# Changing a minibinder against a DUF4037 protein

The target is a DUF4037 domain-containing protein from Actinomycetes, possibly a single domain of it.

Target sequence: SKTRQGFKLMPEDVRLSLISRRLGMIAQAGQYNLPRMLQRGDGAAAWCAINEFAEAVASLVFLINTPVSAGYMPYYKWRFAALRRLSRRMAARLPDVCTQLEDVLRLASAACFGGVGFGEGGKGAAPAAEQVVSVVESICDEIVAELRREGLTDSDETFLEWQRPYVEEHIEYRNACLVSL

Starting binder: MTLEEQFELSKELAKYMSPEEKREAADYFKEQIELGLEYAKYDDYDDDDERHFQFARKTFRLFSQ

All structures and binding effects here are predictions from computed interfaces, not measurements.

## L35V+H52N

How does L35V+H52N compare with the starting binder, which serves as the first template?

Prediction: a loss. On binder helix 2, L35 lies against target W78, A81, A82 and R85, while the shorter valine misses both alanines. On helix 3, N52 keeps histidine's contact with target Y75 and adds W78, but binder D49 loses its hydrogen bonds to Y75. An underfilled hydrophobic patch is a plausible cause, though either change could contribute.

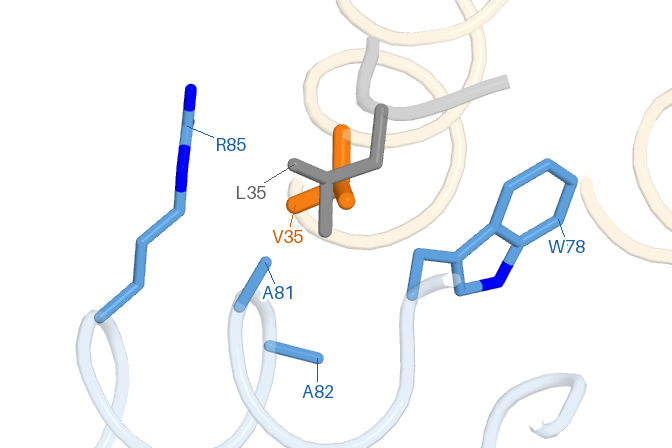
L35V beside target W78, A81, A82 and R85, with the old side chain gray, the new one orange and target residues blue. Throughout, dashed lines are the polar contacts of just the one model drawn; the text counts only contacts that most of the models share.

## Q32M

What does Q32M do in the middle of helix 2?

Prediction: about even with the template. Methionine keeps glutamine's contacts with target Y72 and P74 and extends to A82. Meanwhile, binder Y28 loses its hydrogen bond to the Y72 backbone, so the added nonpolar contact may be offset by shifts nearby.

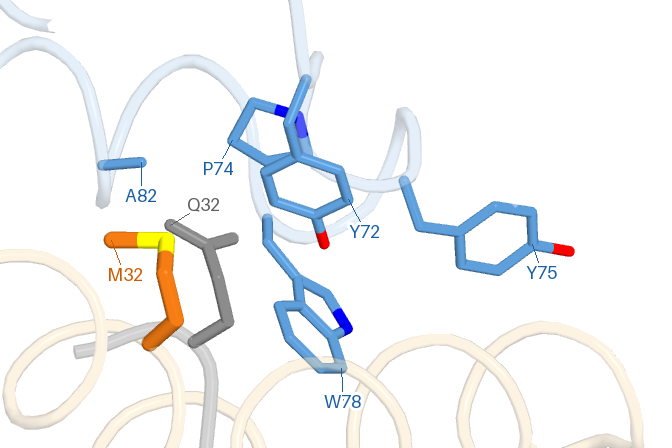
Q32M with target Y72, P74, Y75, W78 and A82.

## K15D

Does reversing a charge on helix 1 with K15D matter?

Prediction: no real difference. Neither lysine nor aspartate holds a steady contact with the target, which probably explains why the sign of the charge counts for so little.

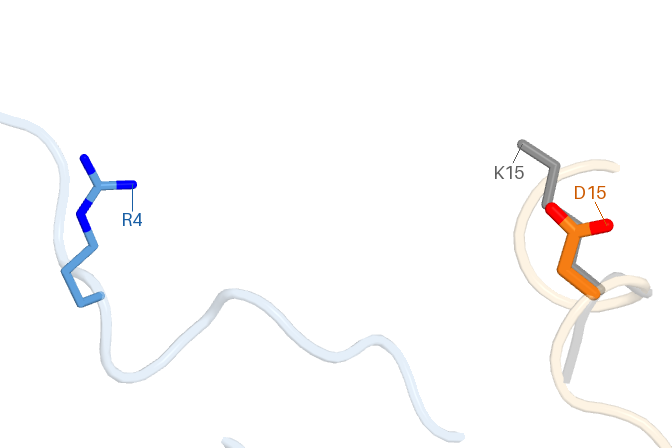
K15D and target R4.

## L13Y+Y28Q+Y39H

How does the mutant L13Y+Y28Q+Y39H fare?

Prediction: it shows a loss. On helix 1, Y13 gives up leucine's contact with target L9 but reaches V68 and hydrogen-bonds to the P11 backbone. On helix 2, H39 stays on target W78 and adds K77.

The biggest shift is at binder position 28, also on helix 2. Tyrosine covers target F62, T66, S69 and P74 and bonds to the Y72 backbone, whereas glutamine touches only T66. Removing that broad ring is the likeliest cost, although the change is not tested alone.

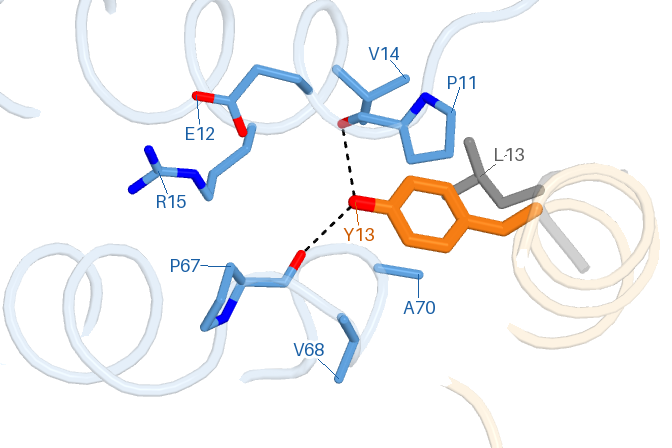
L13Y among target P11, V14, V68, A70 and their neighbors.

## L9I

What follows from L9I on binder helix 1?

Prediction: essentially no change. Leucine rests on target A70 and L181, and isoleucine, branching closer to the backbone, only grazes them. Close packing against this pair appears to contribute little.

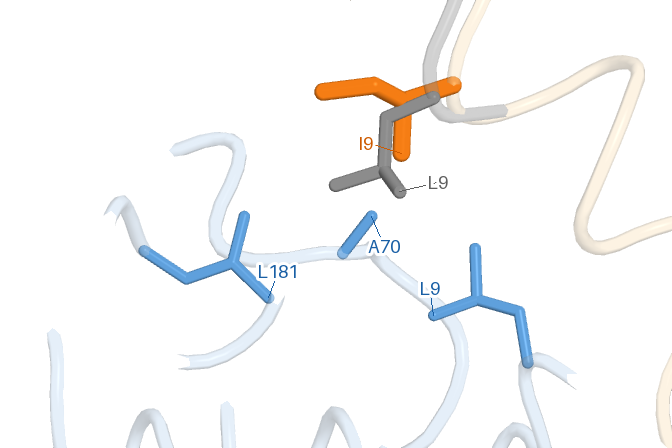
Binder L9I near target L9, A70 and L181.

## E24M

What is the effect of E24M on helix 2?

Prediction: a gain, and this mutant becomes the template. Glutamate only skims target N65, P67 and V68, while methionine settles against P67. A flexible, nonpolar side chain probably suits the proline ring better than a carboxylate, which is costly to pull out of water without a polar partner. This single change can take the credit.

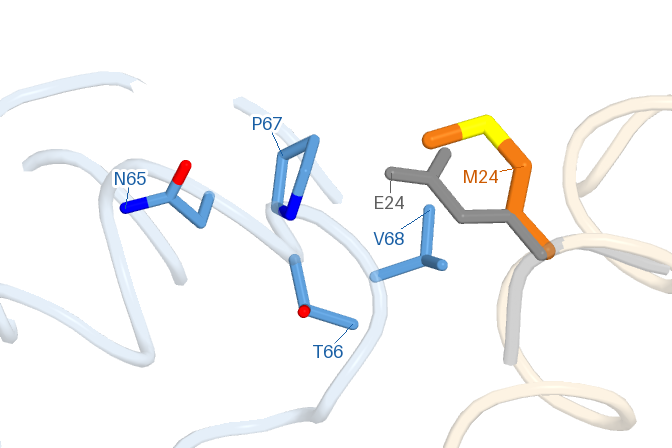
E24M beside target N65, T66, P67 and V68.

## Q32H

How does a ring at position 32, through Q32H, affect the template?

Prediction: the result is a loss. Histidine keeps glutamine's contact with target P74 and adds Y72, but binder Y28 comes away from P74 and binder E31 from target R85. The rigid ring may fit less easily among its neighbors than a flexible chain does.

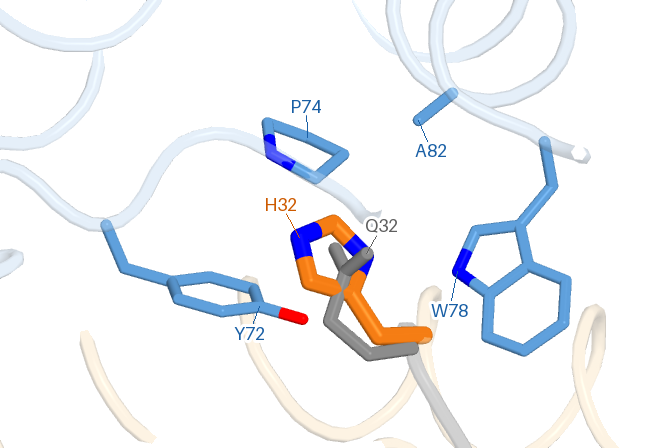
Q32H with target Y72, P74, W78 and A82.

## Q32M

What does Q32M do in the template that carries M24?

Prediction: again, neither gain nor loss. Methionine touches target Y72 and A82 as well as glutamine's partner P74, while binder Y28 loses both its P74 contact and its backbone hydrogen bond. Since Y28 also leaves P74 in this neutral mutant, that separation alone is unlikely to explain the histidine result.

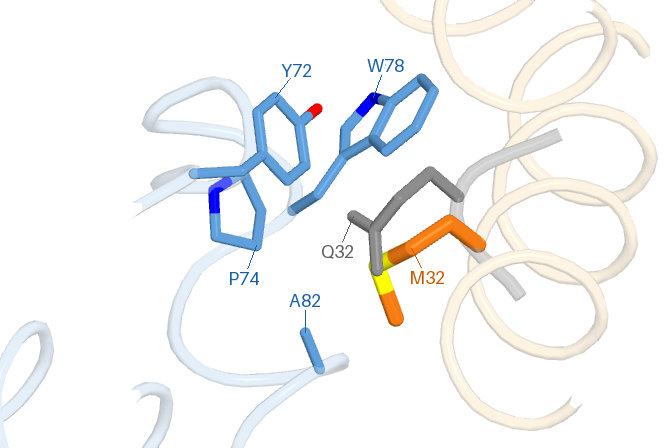
Q32M facing target Y72, P74, W78 and A82.

## L3F+Y28F+D48S

Where does L3F+Y28F+D48S stand against the template?

Prediction: roughly level, so none of the changes is kept. On helix 1, F3 brushes target Y72 as lightly as leucine does. F28 lacks the hydroxyl and the backbone hydrogen bond, yet retains tyrosine's packing and adds Y72. On helix 3, S48 hydrogen-bonds to target Y75, which aspartate hardly reaches. Set beside the glutamine mutant, this suggests that the ring at 28 matters more than its hydroxyl, though the companion changes could mask a cost.

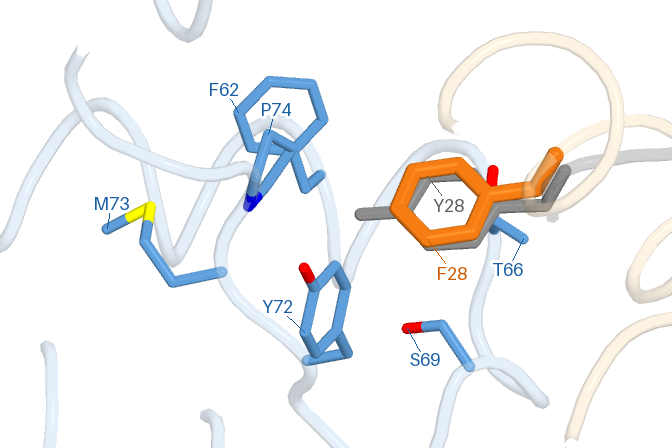
Y28F amid target F62, T66, S69, Y72, M73 and P74.

## G36A+D48E

What comes of adding a carbon at each of two sites with G36A+D48E?

Prediction: a gain, and both changes pass into the template. On helix 2, alanine's methyl meets target W78, which glycine scarcely touches. On helix 3, the longer glutamate lies against target Y75, where aspartate falls short. Both plausibly close gaps beside aromatic rings, and alanine also tends to stabilize a helix better than glycine. Their separate shares are unknown.

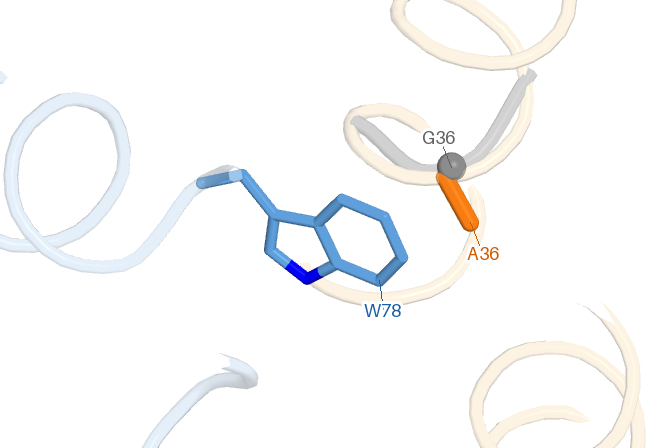
G36A next to target W78.

## Y28F+D49A+F55H

How does the template respond to Y28F+D49A+F55H?

Prediction: with a gain, making this mutant the new template. F28 still covers target F62, T66 and P74, and now packs on Y72 instead of bonding to its backbone, while leaving S69. On helix 3, H55 touches target Y72 just as phenylalanine does.

D49A, also on helix 3, gives up a salt bridge to target K77 and a hydrogen bond to Y75, leaving a methyl against Y75 and W78. Binder loop residue D46 picks up a hydrogen bond to Y75. A small nonpolar group may suit these rings better than a charge, but no mutant isolates that change.

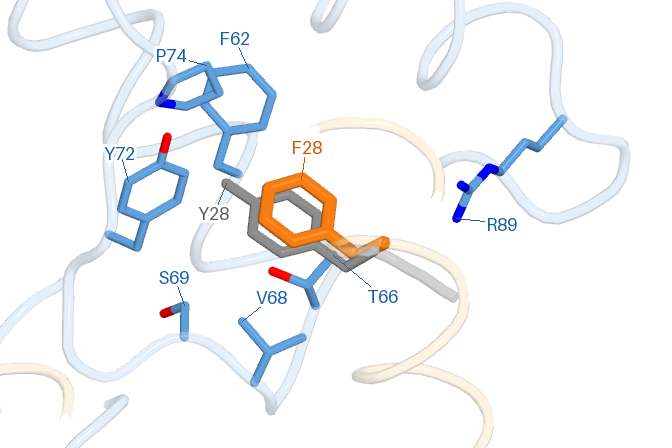
Y28F with target F62, T66, Y72, P74 and nearby residues.

## E21Q

What happens when E21Q removes a charge early in helix 2?

Prediction: little moves either way, and the template stands. Glutamate touches target P67, and glutamine touches V68 instead. Neither forms a salt bridge or hydrogen bond with the target, so one modest contact seems simply to replace another.

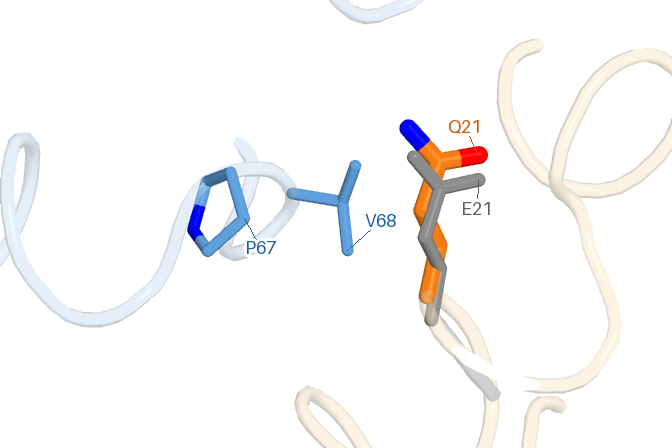
E21Q beside target P67 and V68.

## D27E+D46W+E48M

What is the outcome of D27E+D46W+E48M?

Prediction: a large loss. The mutant cannot be placed on the target with confidence, so its new contacts are unknown. In the template, D27 on helix 2 has only a glancing contact with target R89, and E48 lies on target Y75. Loop residue D46 packs against and hydrogen-bonds to Y75 while forming a salt bridge with K77. Tryptophan cannot make that bridge and may crowd the loop, so it is the main suspect, but the other changes cannot be cleared.

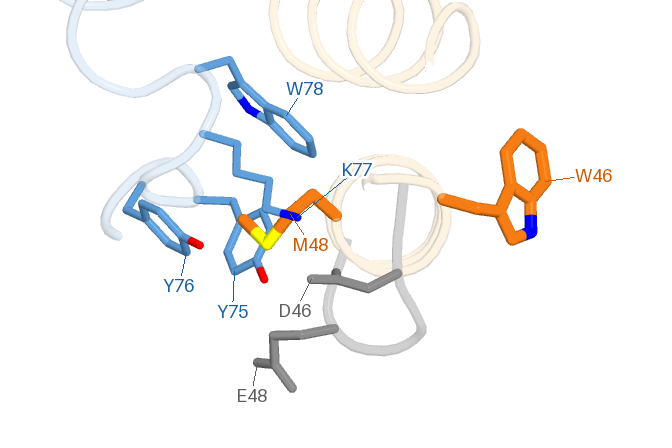
E48M and D46W laid onto the earlier design's pose, with target Y75, Y76, K77 and W78.

## Q6N+S64T

Does Q6N+S64T alter the picture?

Prediction: no appreciable shift. On helix 1, Q6 packs against target A70 and Y72. The shorter asparagine stays on Y72 and hydrogen-bonds to the backbone of S69 and A70, while binder M1 leaves target L181. Position 64, at the end of helix 3, has no lasting target contact as either residue. The new bonds may merely replace those the amide and backbone would make with water.

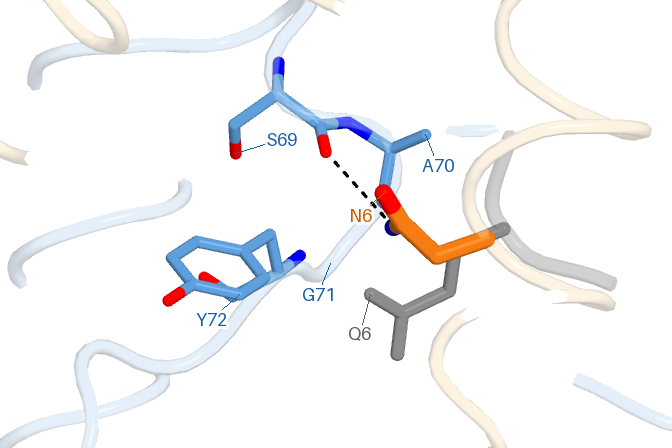
Q6N with target S69, A70, G71 and Y72.

## Q6N+F60Y

How does the pairing Q6N+F60Y compare with the template?

Prediction: about the same. N6 again trades packing on target A70 for backbone hydrogen bonds to S69 and A70. On helix 3, neither F60 nor Y60 steadily engages the target. Two neutral mutants now suggest that either amide serves at position 6.

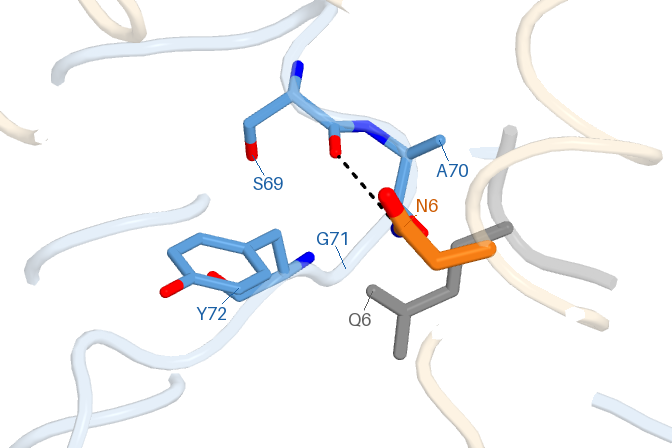
Q6N alongside target S69 through Y72.

## L9F+F29Y

What does L9F+F29Y do to the interface?

Prediction: a loss results. Binder position 9 moves from target A70 to V14 when it becomes phenylalanine. On helix 2, Y29 keeps phenylalanine's contact with target Y72 and adds a hydrogen bond to the S69 backbone. The contacts do not explain the loss, though extra bulk at 9 or a partly buried hydroxyl at 29 could be responsible.

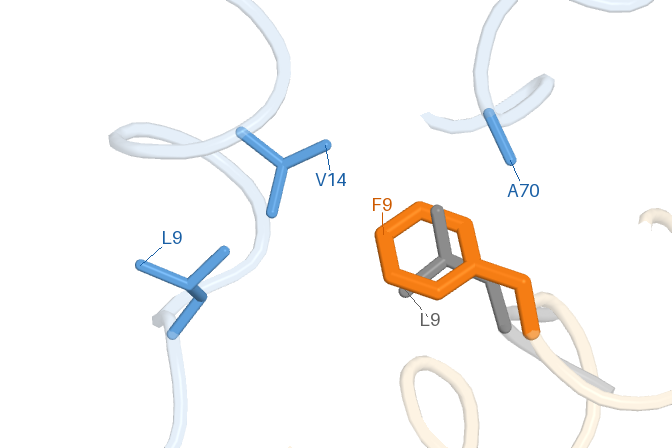
Binder L9F near target L9, V14 and A70.

## D27A

What does trimming a helix 2 side chain with D27A do?

Prediction: no meaningful change. Aspartate is only just within reach of target R89, and alanine has no steady target contact. The opposite charges apparently contribute little in this arrangement.

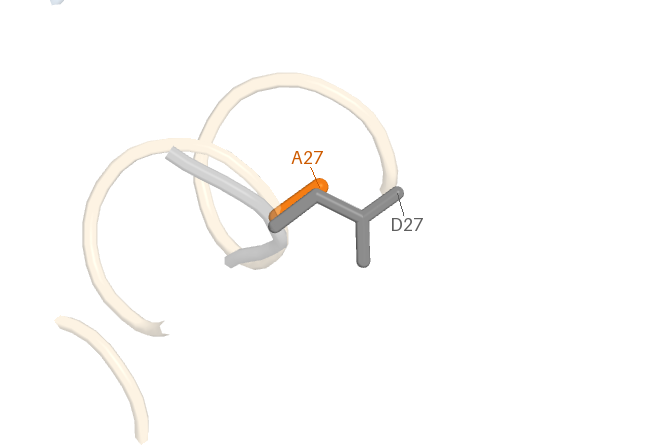
D27A, with no target residue close enough to be drawn.

## A25L+E38V+F63Y

How does A25L+E38V+F63Y measure up?

Prediction: on a par with the template, which is retained. On helix 2, L25 reaches target P67, V68 and S69, where alanine only skirts V68, and V38 drops glutamate's faint contact with target R85. Position 63 on helix 3 stays marginal to target V68. Binder Q32 also loses a hydrogen bond to target W78, and binder Y39 leaves K77, perhaps cancelling the added packing.

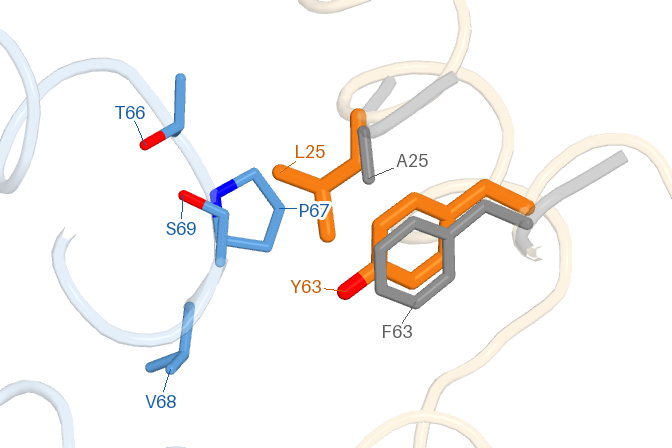
A25L and F63Y with target T66, P67, V68 and S69.

## The final template

The best design carries E24M+Y28F+G36A+D48E+D49A+F55H. It shows a large predicted gain over the starting binder, and its interface is modelled with confidence.

Final binder: MTLEEQFELSKELAKYMSPEEKRMAADFFKEQIELALEYAKYDDYDDEAERHFQHARKTFRLFSQ

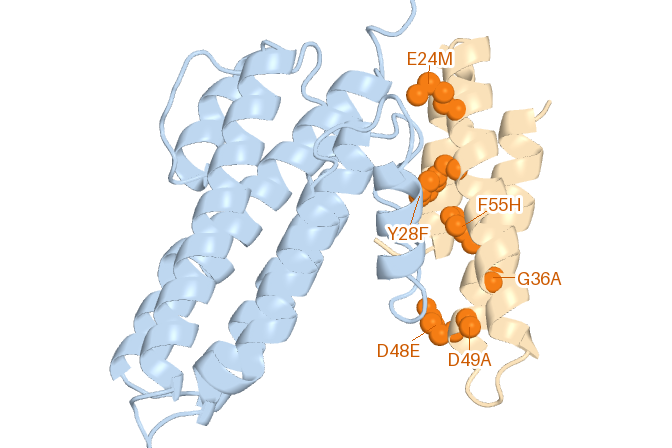
The final complex, with the target pale blue, the binder pale orange and the side chains that differ from the start as orange spheres.

## What this target wants

The predictions favor a largely nonpolar face on binder helix 2. That means methionine at 24 against target P67, an aromatic ring at 28 over F62, T66, Y72 and P74, and leucine at 35 across W78, A81, A82 and R85. Position 32 accepts flexible glutamine or methionine. On helix 1, L13 covers target L9, P11 and V14.

Target Y72, Y75 and W78 gather much of the remaining packing. Binder F29, H52 and H55 meet Y72, while A36, E48 and A49 fit against Y75 or W78. The support for these two alanines, E48 and H55 comes from combined changes.

Acidic residues complete the modelled interface where they have close partners: binder D44 and D46 with target K77, and binder E31 and E34 with target R85. Changes of charge at 15, 21 and 27 make little predicted difference.

The predictions argue against histidine at 32 and, above all, the combination that replaces D46 with tryptophan. Also from combined changes, they discourage shortening L35, removing the ring at 28, and pairing F9 with Y29. A new hydrogen bond or extra contact does not by itself ensure a predicted gain, so the safer course is to fill small gaps while preserving the packing and salt bridges around them.